Designing an antibody Fv against a DUF1659 protein

The target is a DUF1659 domain-containing protein from Caldicellulosiruptor owensensis.

Target sequence: MPAKPLTGSLQLKLENGTTSTGRIRFKTLSYDIKPNAQDVDVYQVGQAIASLQSKPLYTIIRSNNFELLY

Starting Fv, numbered sequentially along each chain: VH: DVQLVESGGGLVQPGGSRKLSCSASGFNFSVEIMHWVRQAPEKGLEWVAYIIGLTDTAYYADTVKGRFTISRDDPKNTLFLQMTSLRSEDTAMYYCVRADFNLYGRLSMFWGQGTTLTVSS VL: DIVMTQATSSVPVTPGESVSISCRSSKSLLNAYGQNFLYWFLQRPGQSPQLLIYRASNRASGVPDRFSGSGSGTAFTLTISRLEAEDVGVYYCMQYTIDSVTFGAGTKLELK

The predicted pose of the binder on its target:
Amino acid sequence: MPAKPLTGSLQLKLENGTTSTGRIRFKTLSYDIKPNAQDVDVYQVGQAIASLQSKPLYTIIRSNNFELLY
Amino acid sequence: DVQLVESGGGLVQPGGSRKLSCSASGFNFSVEIMHWVRQAPEKGLEWVAYIIGLTDTAYYADTVKGRFTISRDDPKNTLFLQMTSLRSEDTAMYYCVRADFNLYGRLSMFWGQGTTLTVSS
Amino acid sequence: DIVMTQATSSVPVTPGESVSISCRSSKSLLNAYGQNFLYWFLQRPGQSPQLLIYRASNRASGVPDRFSGSGSGTAFTLTISRLEAEDVGVYYCMQYTIDSVTFGAGTKLELK
């Protein structure tokens, strides 16, 4: 009955200028991450990557994937 | 205590292959950015490659792209550098390096003692 | 790759003096937050390199306040005030961004 964790993703949304109406444009970097990694560890990795980027970090997003077992 | 111990160096003929290892302890290896940096005899430092924790995303210096592969085995706390098509200019001391960023982007770096690779006919 | 240039390869020094080491990059290292991706290392004879300065002007933990970094964009300076005998060795600047890491060729400080 439990779901099987699969490879997830770590996304960094970086600020990439503004539109003519003043809305923030974004550039998104995406990295595969290991299943079962703890959120605090994933966040630490995201912050380390952001510390090496020239564009400002807007937010970090984690997506998880699961295989449903019948 | 942080420890980084490189191994696997030695004498190799040009065109040959070699795999270097770095055994890590005293920190959460799986989340750290890990590097290989080399220094030819009586020369300066040259960055070779790094790999980002949890993602296994890797970056390489232009001088080694296509010939070297950085990898990690997180359950064994081990970093690797697989080298192929070795050239005499690859002769160097190879250092394993941990780059640790805190929440404010402050960097700490730890260097191993190095392992020597000699590529000679 | 970004080229890091340390024009001076060797500087003879005397304890107690102040000394400055220059580094230039082929591209700006400044980000939108005003941070420069520039780092300084000291390698003493027979030792592994030691990080001195991160992001151009911040001293790493345990580094004495006689070491200071300055500069922005493409031109950077490491200054050592009240130099001590143990400060001799080779000083490297380094740029470190997500897709590349590049060292300068190094500047050797040696006692007169």
């Amino acid at each position: 009955m439990p779901a099987k964790p699969l490879t997830g993703s770590l996304q960094l949304k970086l600020e990439n200028g503004t539109t003519s109406t003043g809305r923030i444009r974004f550039k998104t970097l995406s990295y595969d991450i290991k299943p079962n990694a703890q959120d605090v560890d994933v966040y630490q990795v995201g912050q380390a990557i952001a510390s090496l980027q020239s564009k400002p970090l807007y937010t970090i997003i984690r997506s998880n994937n699961f295989e449903l077992l019948y | 205590d942080v420890q980084l111990v490189e191994s696997g160096g030695g004498l190799v003929q040009p065109g040959g292959s070699r795999k270097l290892s770095c055994s890590a302890s005293g920190f959460n290896f799986s989340v750290e950015i890990m590097h290989w940096v080399r220094q030819a005899p009586e020369k300066g430092l040259e960055w070779v490659a790094y790999i980002i924790g949890l993602t296994d995303t890797a970056y390489y210096a232009d001088t080694v792209k296509g010939r070297f592969t950085i990898s990690r085995d997180d359950p064994k706390n081990t970093l690797f550098l697989q080298m192929t098509s070795l050239r005499s200019e690859d002769t160097a001391m190879y250092y394993c390096v941990r780059a640790d960023f805190n929440l404010y982007g402050r960097l700490s770096m730890f260097w191993g003692q190095g392992t020597t690779l000699t590529v000679s006919s | 790759d970004i080229v890091m240039t340390q024009a001076t390869s060797s500087v003879p020094v005397t304890p107690g003096e102040s000394v400055s080491i220059s580094c230039r990059s082929s591209k700006s290292l400044l980000n939108a937050y005003g941070q420069n991706f520039l780092y300084w290392f000291l390698q003493r004879p027979g030792q592994s390199p030691q990080l001195l300065i991160y992001r151009a002007s911040n001293r790493a933990s345990g580094v004495p306040d006689r070491f200071s970094g300055s500069g922005s964009g493409t031109a950077f300076t490491l200054t050592i005030s009240r130099l001590e005998a143990e400060d001799v060795g080779v000083y490297y600047c380094m740029q470190y961004t997500i897709d590349s890491v590049t060292f300068g060729a190094g500047t050797k400080l040696e006692l007169k």

Every structure and outcome described here comes from prediction, and none has been measured.

Problem: VH L54 rests against target A37, D41, V42 and V45 and makes a backbone hydrogen bond with target K34. VH T55 contacts target Y31, and VL Y96 contacts target L52. What follows from combining VH L54F, VH T55I and VL Y96E?

Solution: The combination is predicted to be deleterious, so the starting design remains the current lead. No reliable binding geometry emerges. A bulky ring at VH 54 or a charge beside target L52 could be responsible, but the effects cannot be separated.

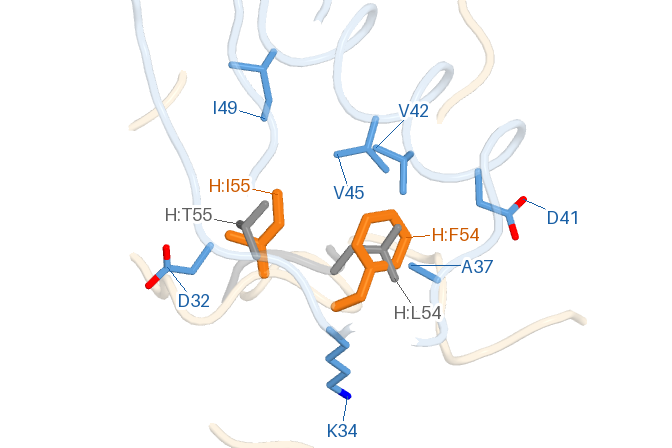
VH L54F and T55I are shown with target D32, K34, A37, D41, V42, V45 and I49, with old side chains in gray, new ones in orange and target residues in blue. Here and below, any dashes link polar atoms that lie close in one sampled model; only those that persist from model to model count as bonds in the text.

Problem: VH V31 lies against target D41, Q44 and V45, and VL N31 against target S54. VL I98 touches target L52 and Q53, with a backbone hydrogen bond to the former. How do VH V31L, VL N31K and VL I98M fare together?

Solution: They are expected to hurt. The Fv cannot be placed on the target with confidence, so contacts offer no explanation.

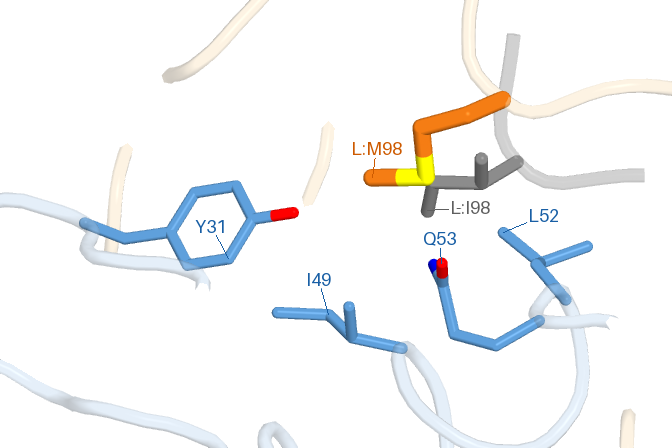
VL I98M is shown with target Y31, I49, L52 and Q53.

Problem: VH G53, in CDR-H2, only grazes target V45. What does VH G53N do on its own?

Solution: This replacement is predicted to be strongly deleterious, and the complex loses its well-defined arrangement. One possibility is that a polar amide is poorly suited to a site near the nonpolar target V45.

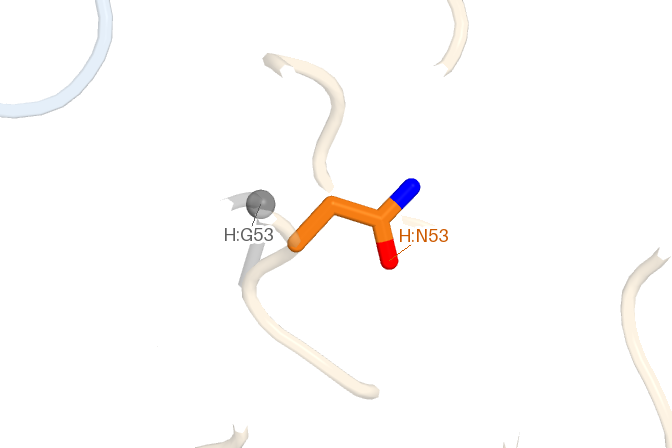
VH G53N is shown, with no target residue near enough to draw.

Problem: Suppose the same glycine near target V45 becomes an acid instead. What is the effect of VH G53D?

Solution: It is expected to hurt badly, again leaving no dependable pose. Asparagine and aspartate share a shape and a need for hydrogen-bond partners, which suggests that these surroundings cannot satisfy a short polar side chain.

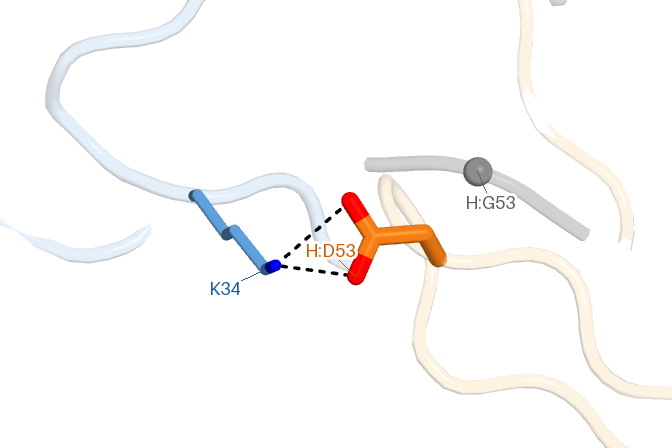
VH G53D is shown with target K34.

Problem: Further along CDR-H2, VH T57 leans on Y31 in a target strand. How does VH T57G compare with the current lead?

Solution: The replacement is predicted to be deleterious, and the starting design stays. The binding geometry becomes uncertain. Glycine removes the side chain that meets the tyrosine and may also loosen the loop.

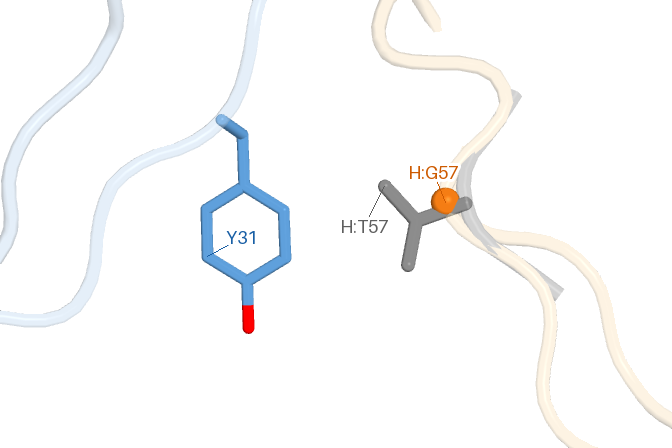
VH T57G is shown with target Y31.

Problem: VH D56 just reaches target K34, while VH G105 in CDR-H3 has no consistent target contact. What happens with VH D56E and G105F?

Solution: The pair is expected to hurt. VH E56 forms a salt bridge with target K34 and VH F105 meets target S51, but VL A32 loses its backbone hydrogen bond with target S54. The local gains may come at the cost of how CDR-L1 sits.

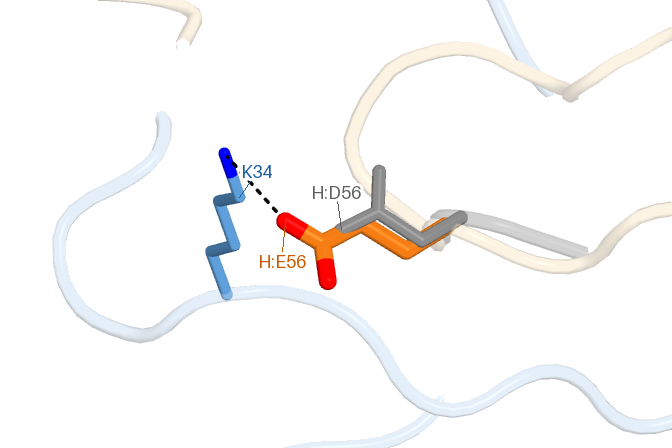
VH D56E is shown with target K34.

Problem: VH T55 touches target Y31, VH F101 covers helical target residues A48 and L52, and VH R106 makes no lasting contact. What do VH T55V, F101L and R106M do together?

Solution: They are predicted to be beneficial, and all three enter the current lead. VH V55 and L101 keep their predecessors' partners, while VH L54 loses its backbone hydrogen bond with target K34. The contacts do not explain the gain. Trading a hydroxyl for a methyl may suit the tyrosine ring, but no single replacement can take the credit.

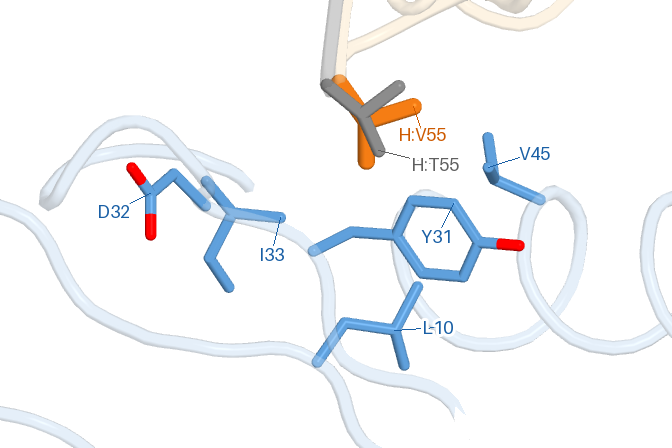
VH T55V is shown with target L10, Y31, D32, I33 and V45.

Problem: VH V55 now meets target Y31, VL Y96 meets target L52, and VL I98 meets target L52 and Q53. What if all become leucine, through VH V55L, VL Y96L and VL I98L?

Solution: This candidate is expected to hurt binding. VH L55 adds target I33 and V45, and hydrogen bonds appear elsewhere. However, VL L98 shifts to target I49 and gives up the backbone bond with target L52. VH L101 also leaves target L52, and VH V31 leaves target Q44 and V45. Poorer coverage of the helix plausibly outweighs the additions.

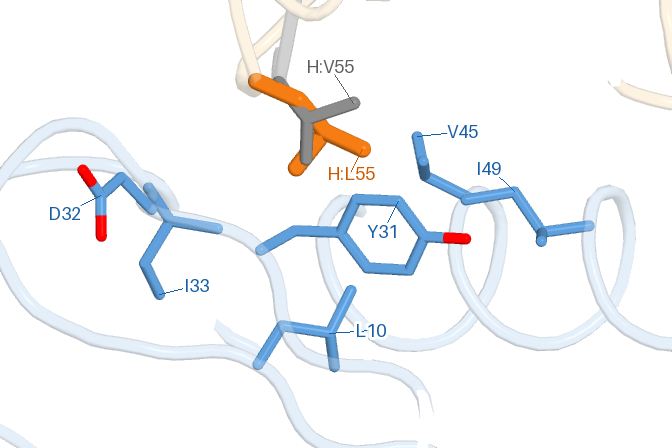
VH V55L is shown with target L10, Y31, D32, I33, V45 and I49.

Problem: VH N28 in CDR-H1 brushes target D41, and VL I98 in CDR-L3 sits against target L52 and Q53. Where do VH N28T and VL I98V leave the design?

Solution: The pair is predicted to be deleterious. VL V98 preserves the contacts and backbone bond, while VH T28 has no regular partner. Losing the light touch on target D41 or shrinking VL 98 might matter, though neither is isolated.

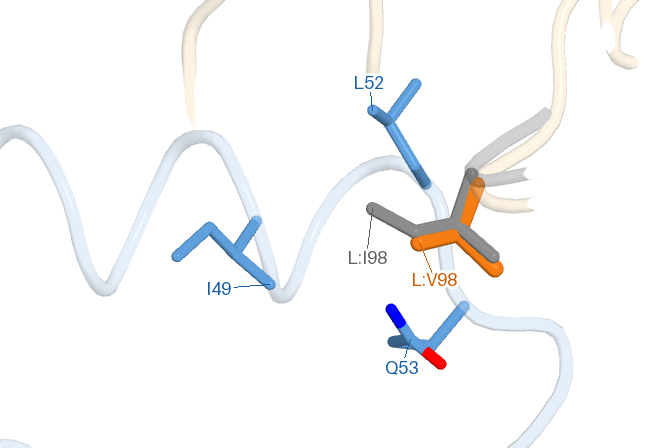
VL I98V is shown with target I49, L52 and Q53.

Problem: VH I52 contacts target I49, VH L54 nestles among target A37, D41, V42 and V45, and VH Y104 skims target S51. What comes of VH I52L, L54Y and Y104F?

Solution: Together they are expected to hurt. VH L52 adds target Y31, and VH F104 still skims target S51. VH Y54 gains target I33 and hydrogen bonds with target K34 and D41, but leaves target V42, while VH V31 loses target V45. The ring may fit these helical valines less well than leucine does.

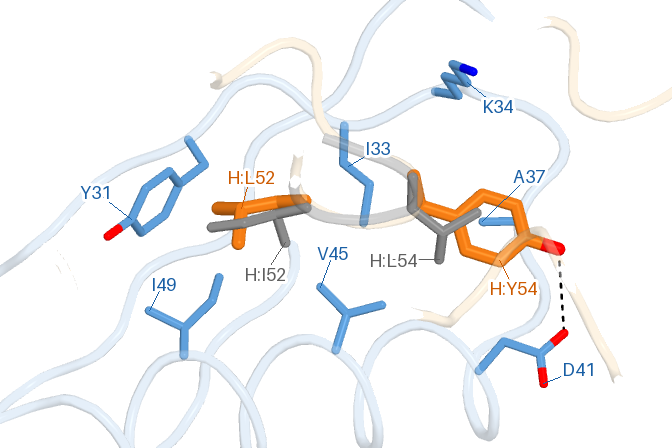
VH L54Y and I52L are shown with target Y31, I33, K34, A37, D41, V45 and I49.

Problem: In the current lead, VL N31 only brushes target S54, and VL F37 lightly touches target S51, L52 and Q53. How does CDR-L1 respond to VL N31R and F37H?

Solution: The pair is expected to help, and both are carried forward. VL R31 settles against target S54, and VL H37 grazes target S51. Elsewhere, VH D56 gains a salt bridge with target K34 and VL I98 loses target Q53. A longer side chain and a more polar ring may suit this serine-bearing end of the helix.

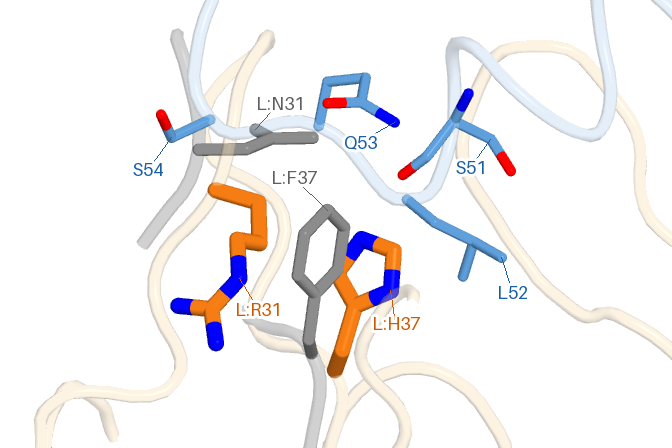
VL F37H and N31R are shown with target S51, L52, Q53 and S54.

Problem: VH L54 still contacts target A37, D41, V42 and V45, and VH G105 grazes target S51. VL Y33 lies on target P56 and hydrogen bonds to the backbone of target L57. What about VH L54V, VH G105D and VL Y33H?

Solution: This set is predicted to be strongly deleterious. VH V54 contacts target I33, D41 and V45, VH D105 finds no stable partner, and VL H33 merely brushes target S51. VH N102 also loses its hydrogen bond to target S51, and VH L103 leaves target L57. Releasing the target loop at P56 and L57 is a likely contributor.

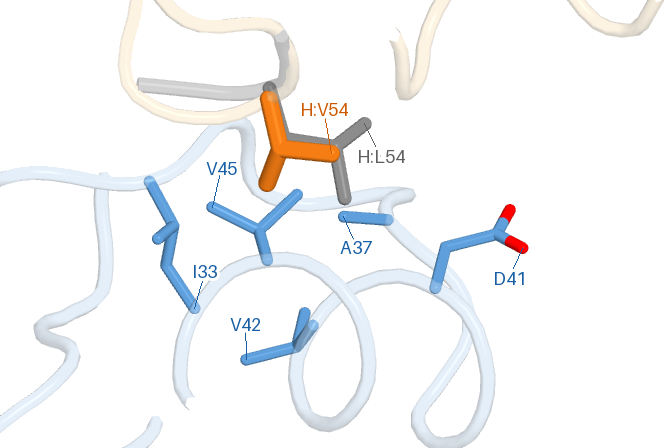
VH L54V is shown with target I33, A37, D41, V42 and V45.

Problem: VL Y96 and I98 both press on target L52. What is the result of VL Y96L with I98F?

Solution: The pair is predicted to be neutral and is not adopted. Both new residues retain target L52, with VL F98 adding a backbone bond to it and a contact with target Q53. This patch seems to accept different hydrophobic shapes.

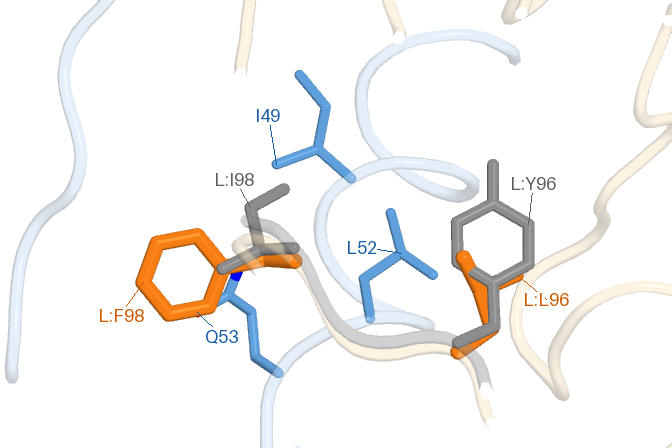
VL I98F and Y96L are shown with target I49, L52 and Q53.

Problem: VH V55 rests on target Y31. How does VH V55M alone fare?

Solution: It is expected to make little difference, so valine stays. Methionine keeps target Y31 and reaches target I49, and VH T57 regains target Y31, but the salt bridge from VH D56 to target K34 disappears. These changes may roughly cancel.

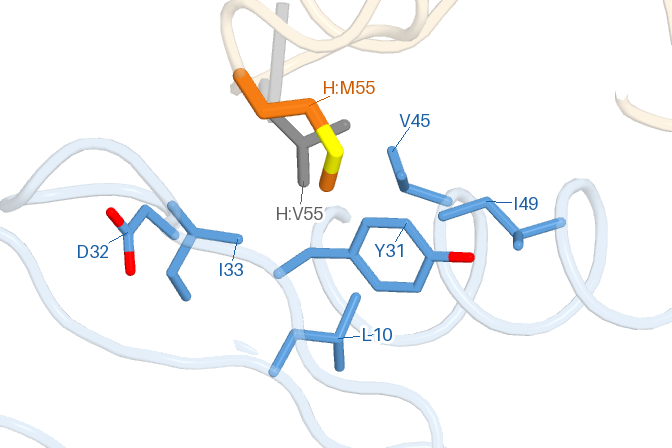
VH V55M is shown with target L10, Y31, D32, I33, V45 and I49.

Problem: VH E32 has a glancing contact with target Q44, as VH G105 does with target S51. What do VH E32N and G105S bring?

Solution: They are predicted to be deleterious. Neither new residue holds a target contact. VL A32 recovers its backbone bond with target S54, but VH N102 loses its bond to target S51. The same loss accompanies VH G105D, hinting that glycine supports the shape of CDR-H3.

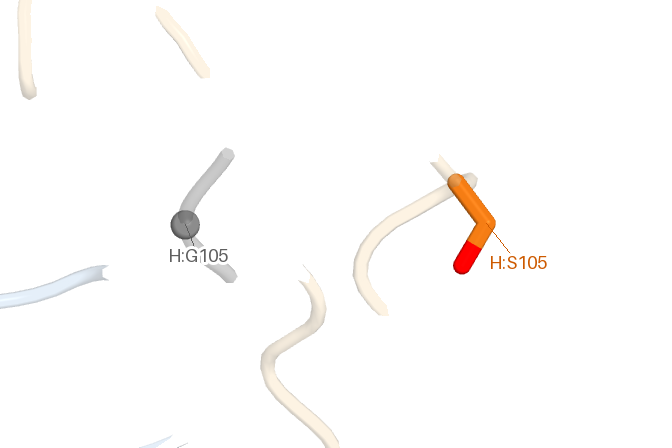
VH G105S is shown with the old binder overlaid on the new pose and no target residue near enough to draw.

Problem: VH G53 still makes only marginal contact with target V45. What happens with VH G53I?

Solution: The replacement is predicted to be beneficial and joins the current lead. VH I53 has no persistent target contact, VH L54 loses target A37 and D41, and the VH D56 salt bridge goes, so contacts do not account for the gain. A nonpolar, branched side chain may stabilize CDR-H2 where asparagine and aspartate cannot, although those two are tested only in the starting design.

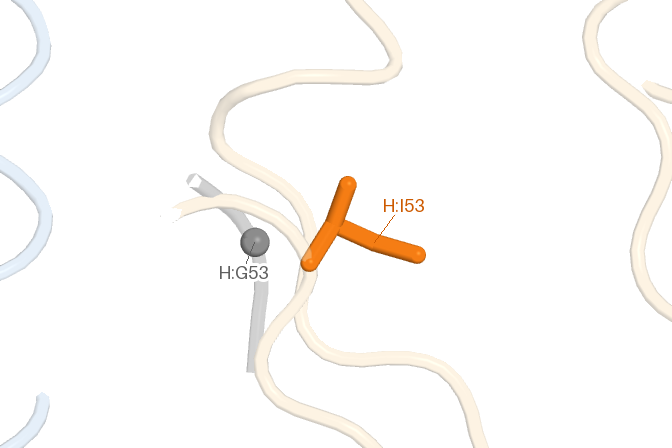
VH G53I is shown, with no target residue within drawing range.

Problem: VH L101 contacts target A48 and L52. VL A32 and Y33 both touch target P56, and the tyrosine bonds to the backbone of target L57. How do VH L101I, VL A32L and VL Y33T compare?

Solution: They are expected to hurt and are set aside. VH I101 and VL L32 keep the same partners, and VL I98 regains its backbone bond with target L52, but VL T33 no longer engages the target. Threonine probably lacks the reach and flat surface of tyrosine.

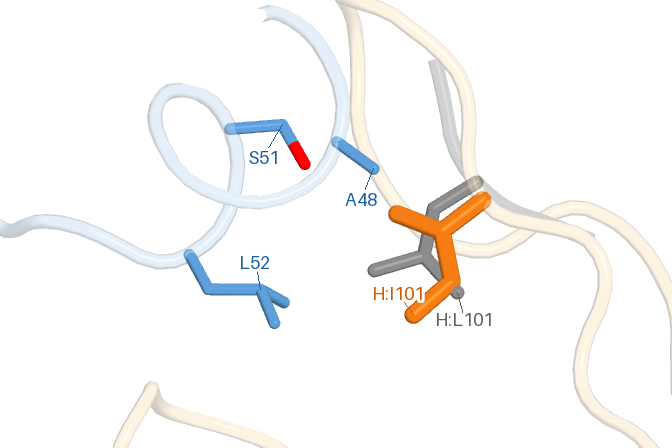
VH L101I is shown with target A48, S51 and L52.

The best design overall carries VH G53I, T55V, F101L and R106M with VL N31R and F37H. It has a confidently modelled interface and is predicted to bind far better than the start.

Final sequence: VH: DVQLVESGGGLVQPGGSRKLSCSASGFNFSVEIMHWVRQAPEKGLEWVAYIIILVDTAYYADTVKGRFTISRDDPKNTLFLQMTSLRSEDTAMYYCVRADLNLYGMLSMFWGQGTTLTVSS VL: DIVMTQATSSVPVTPGESVSISCRSSKSLLRAYGQNHLYWFLQRPGQSPQLLIYRASNRASGVPDRFSGSGSGTAFTLTISRLEAEDVGVYYCMQYTIDSVTFGAGTKLELK

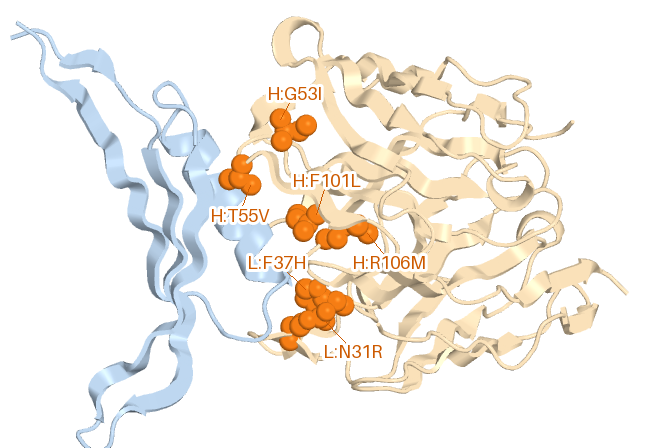
The final complex is shown with the target in pale blue, the binder in pale orange and the side chains that differ from the start as orange spheres.

What, then, does this target want? The predictions favor nonpolar coverage of its helix: VH V31 and L54 around target V45, VH I52 on target I49, and VH L101 with VL Y96 and I98 around target L52. VH L103 spans target Q47 and L57, while valine or methionine at VH 55 suits target Y31. Among polar contacts, they favor keeping VH N28 bonded to target D41, VH N102 to target S51, and VL Y33 to target L57, with its ring on target P56.

They also favor isoleucine at VH 53 and the pairing of VL R31 with H37, despite little direct contact. The clearest things to avoid are asparagine or aspartate at VH 53 and glycine at VH 57. With less certainty, because the evidence comes from combined replacements, the predictions favor leaving VH L54, VH G105 and VL Y33 as they are, and avoiding new contacts that cost the existing hold on the helix and the loop after it.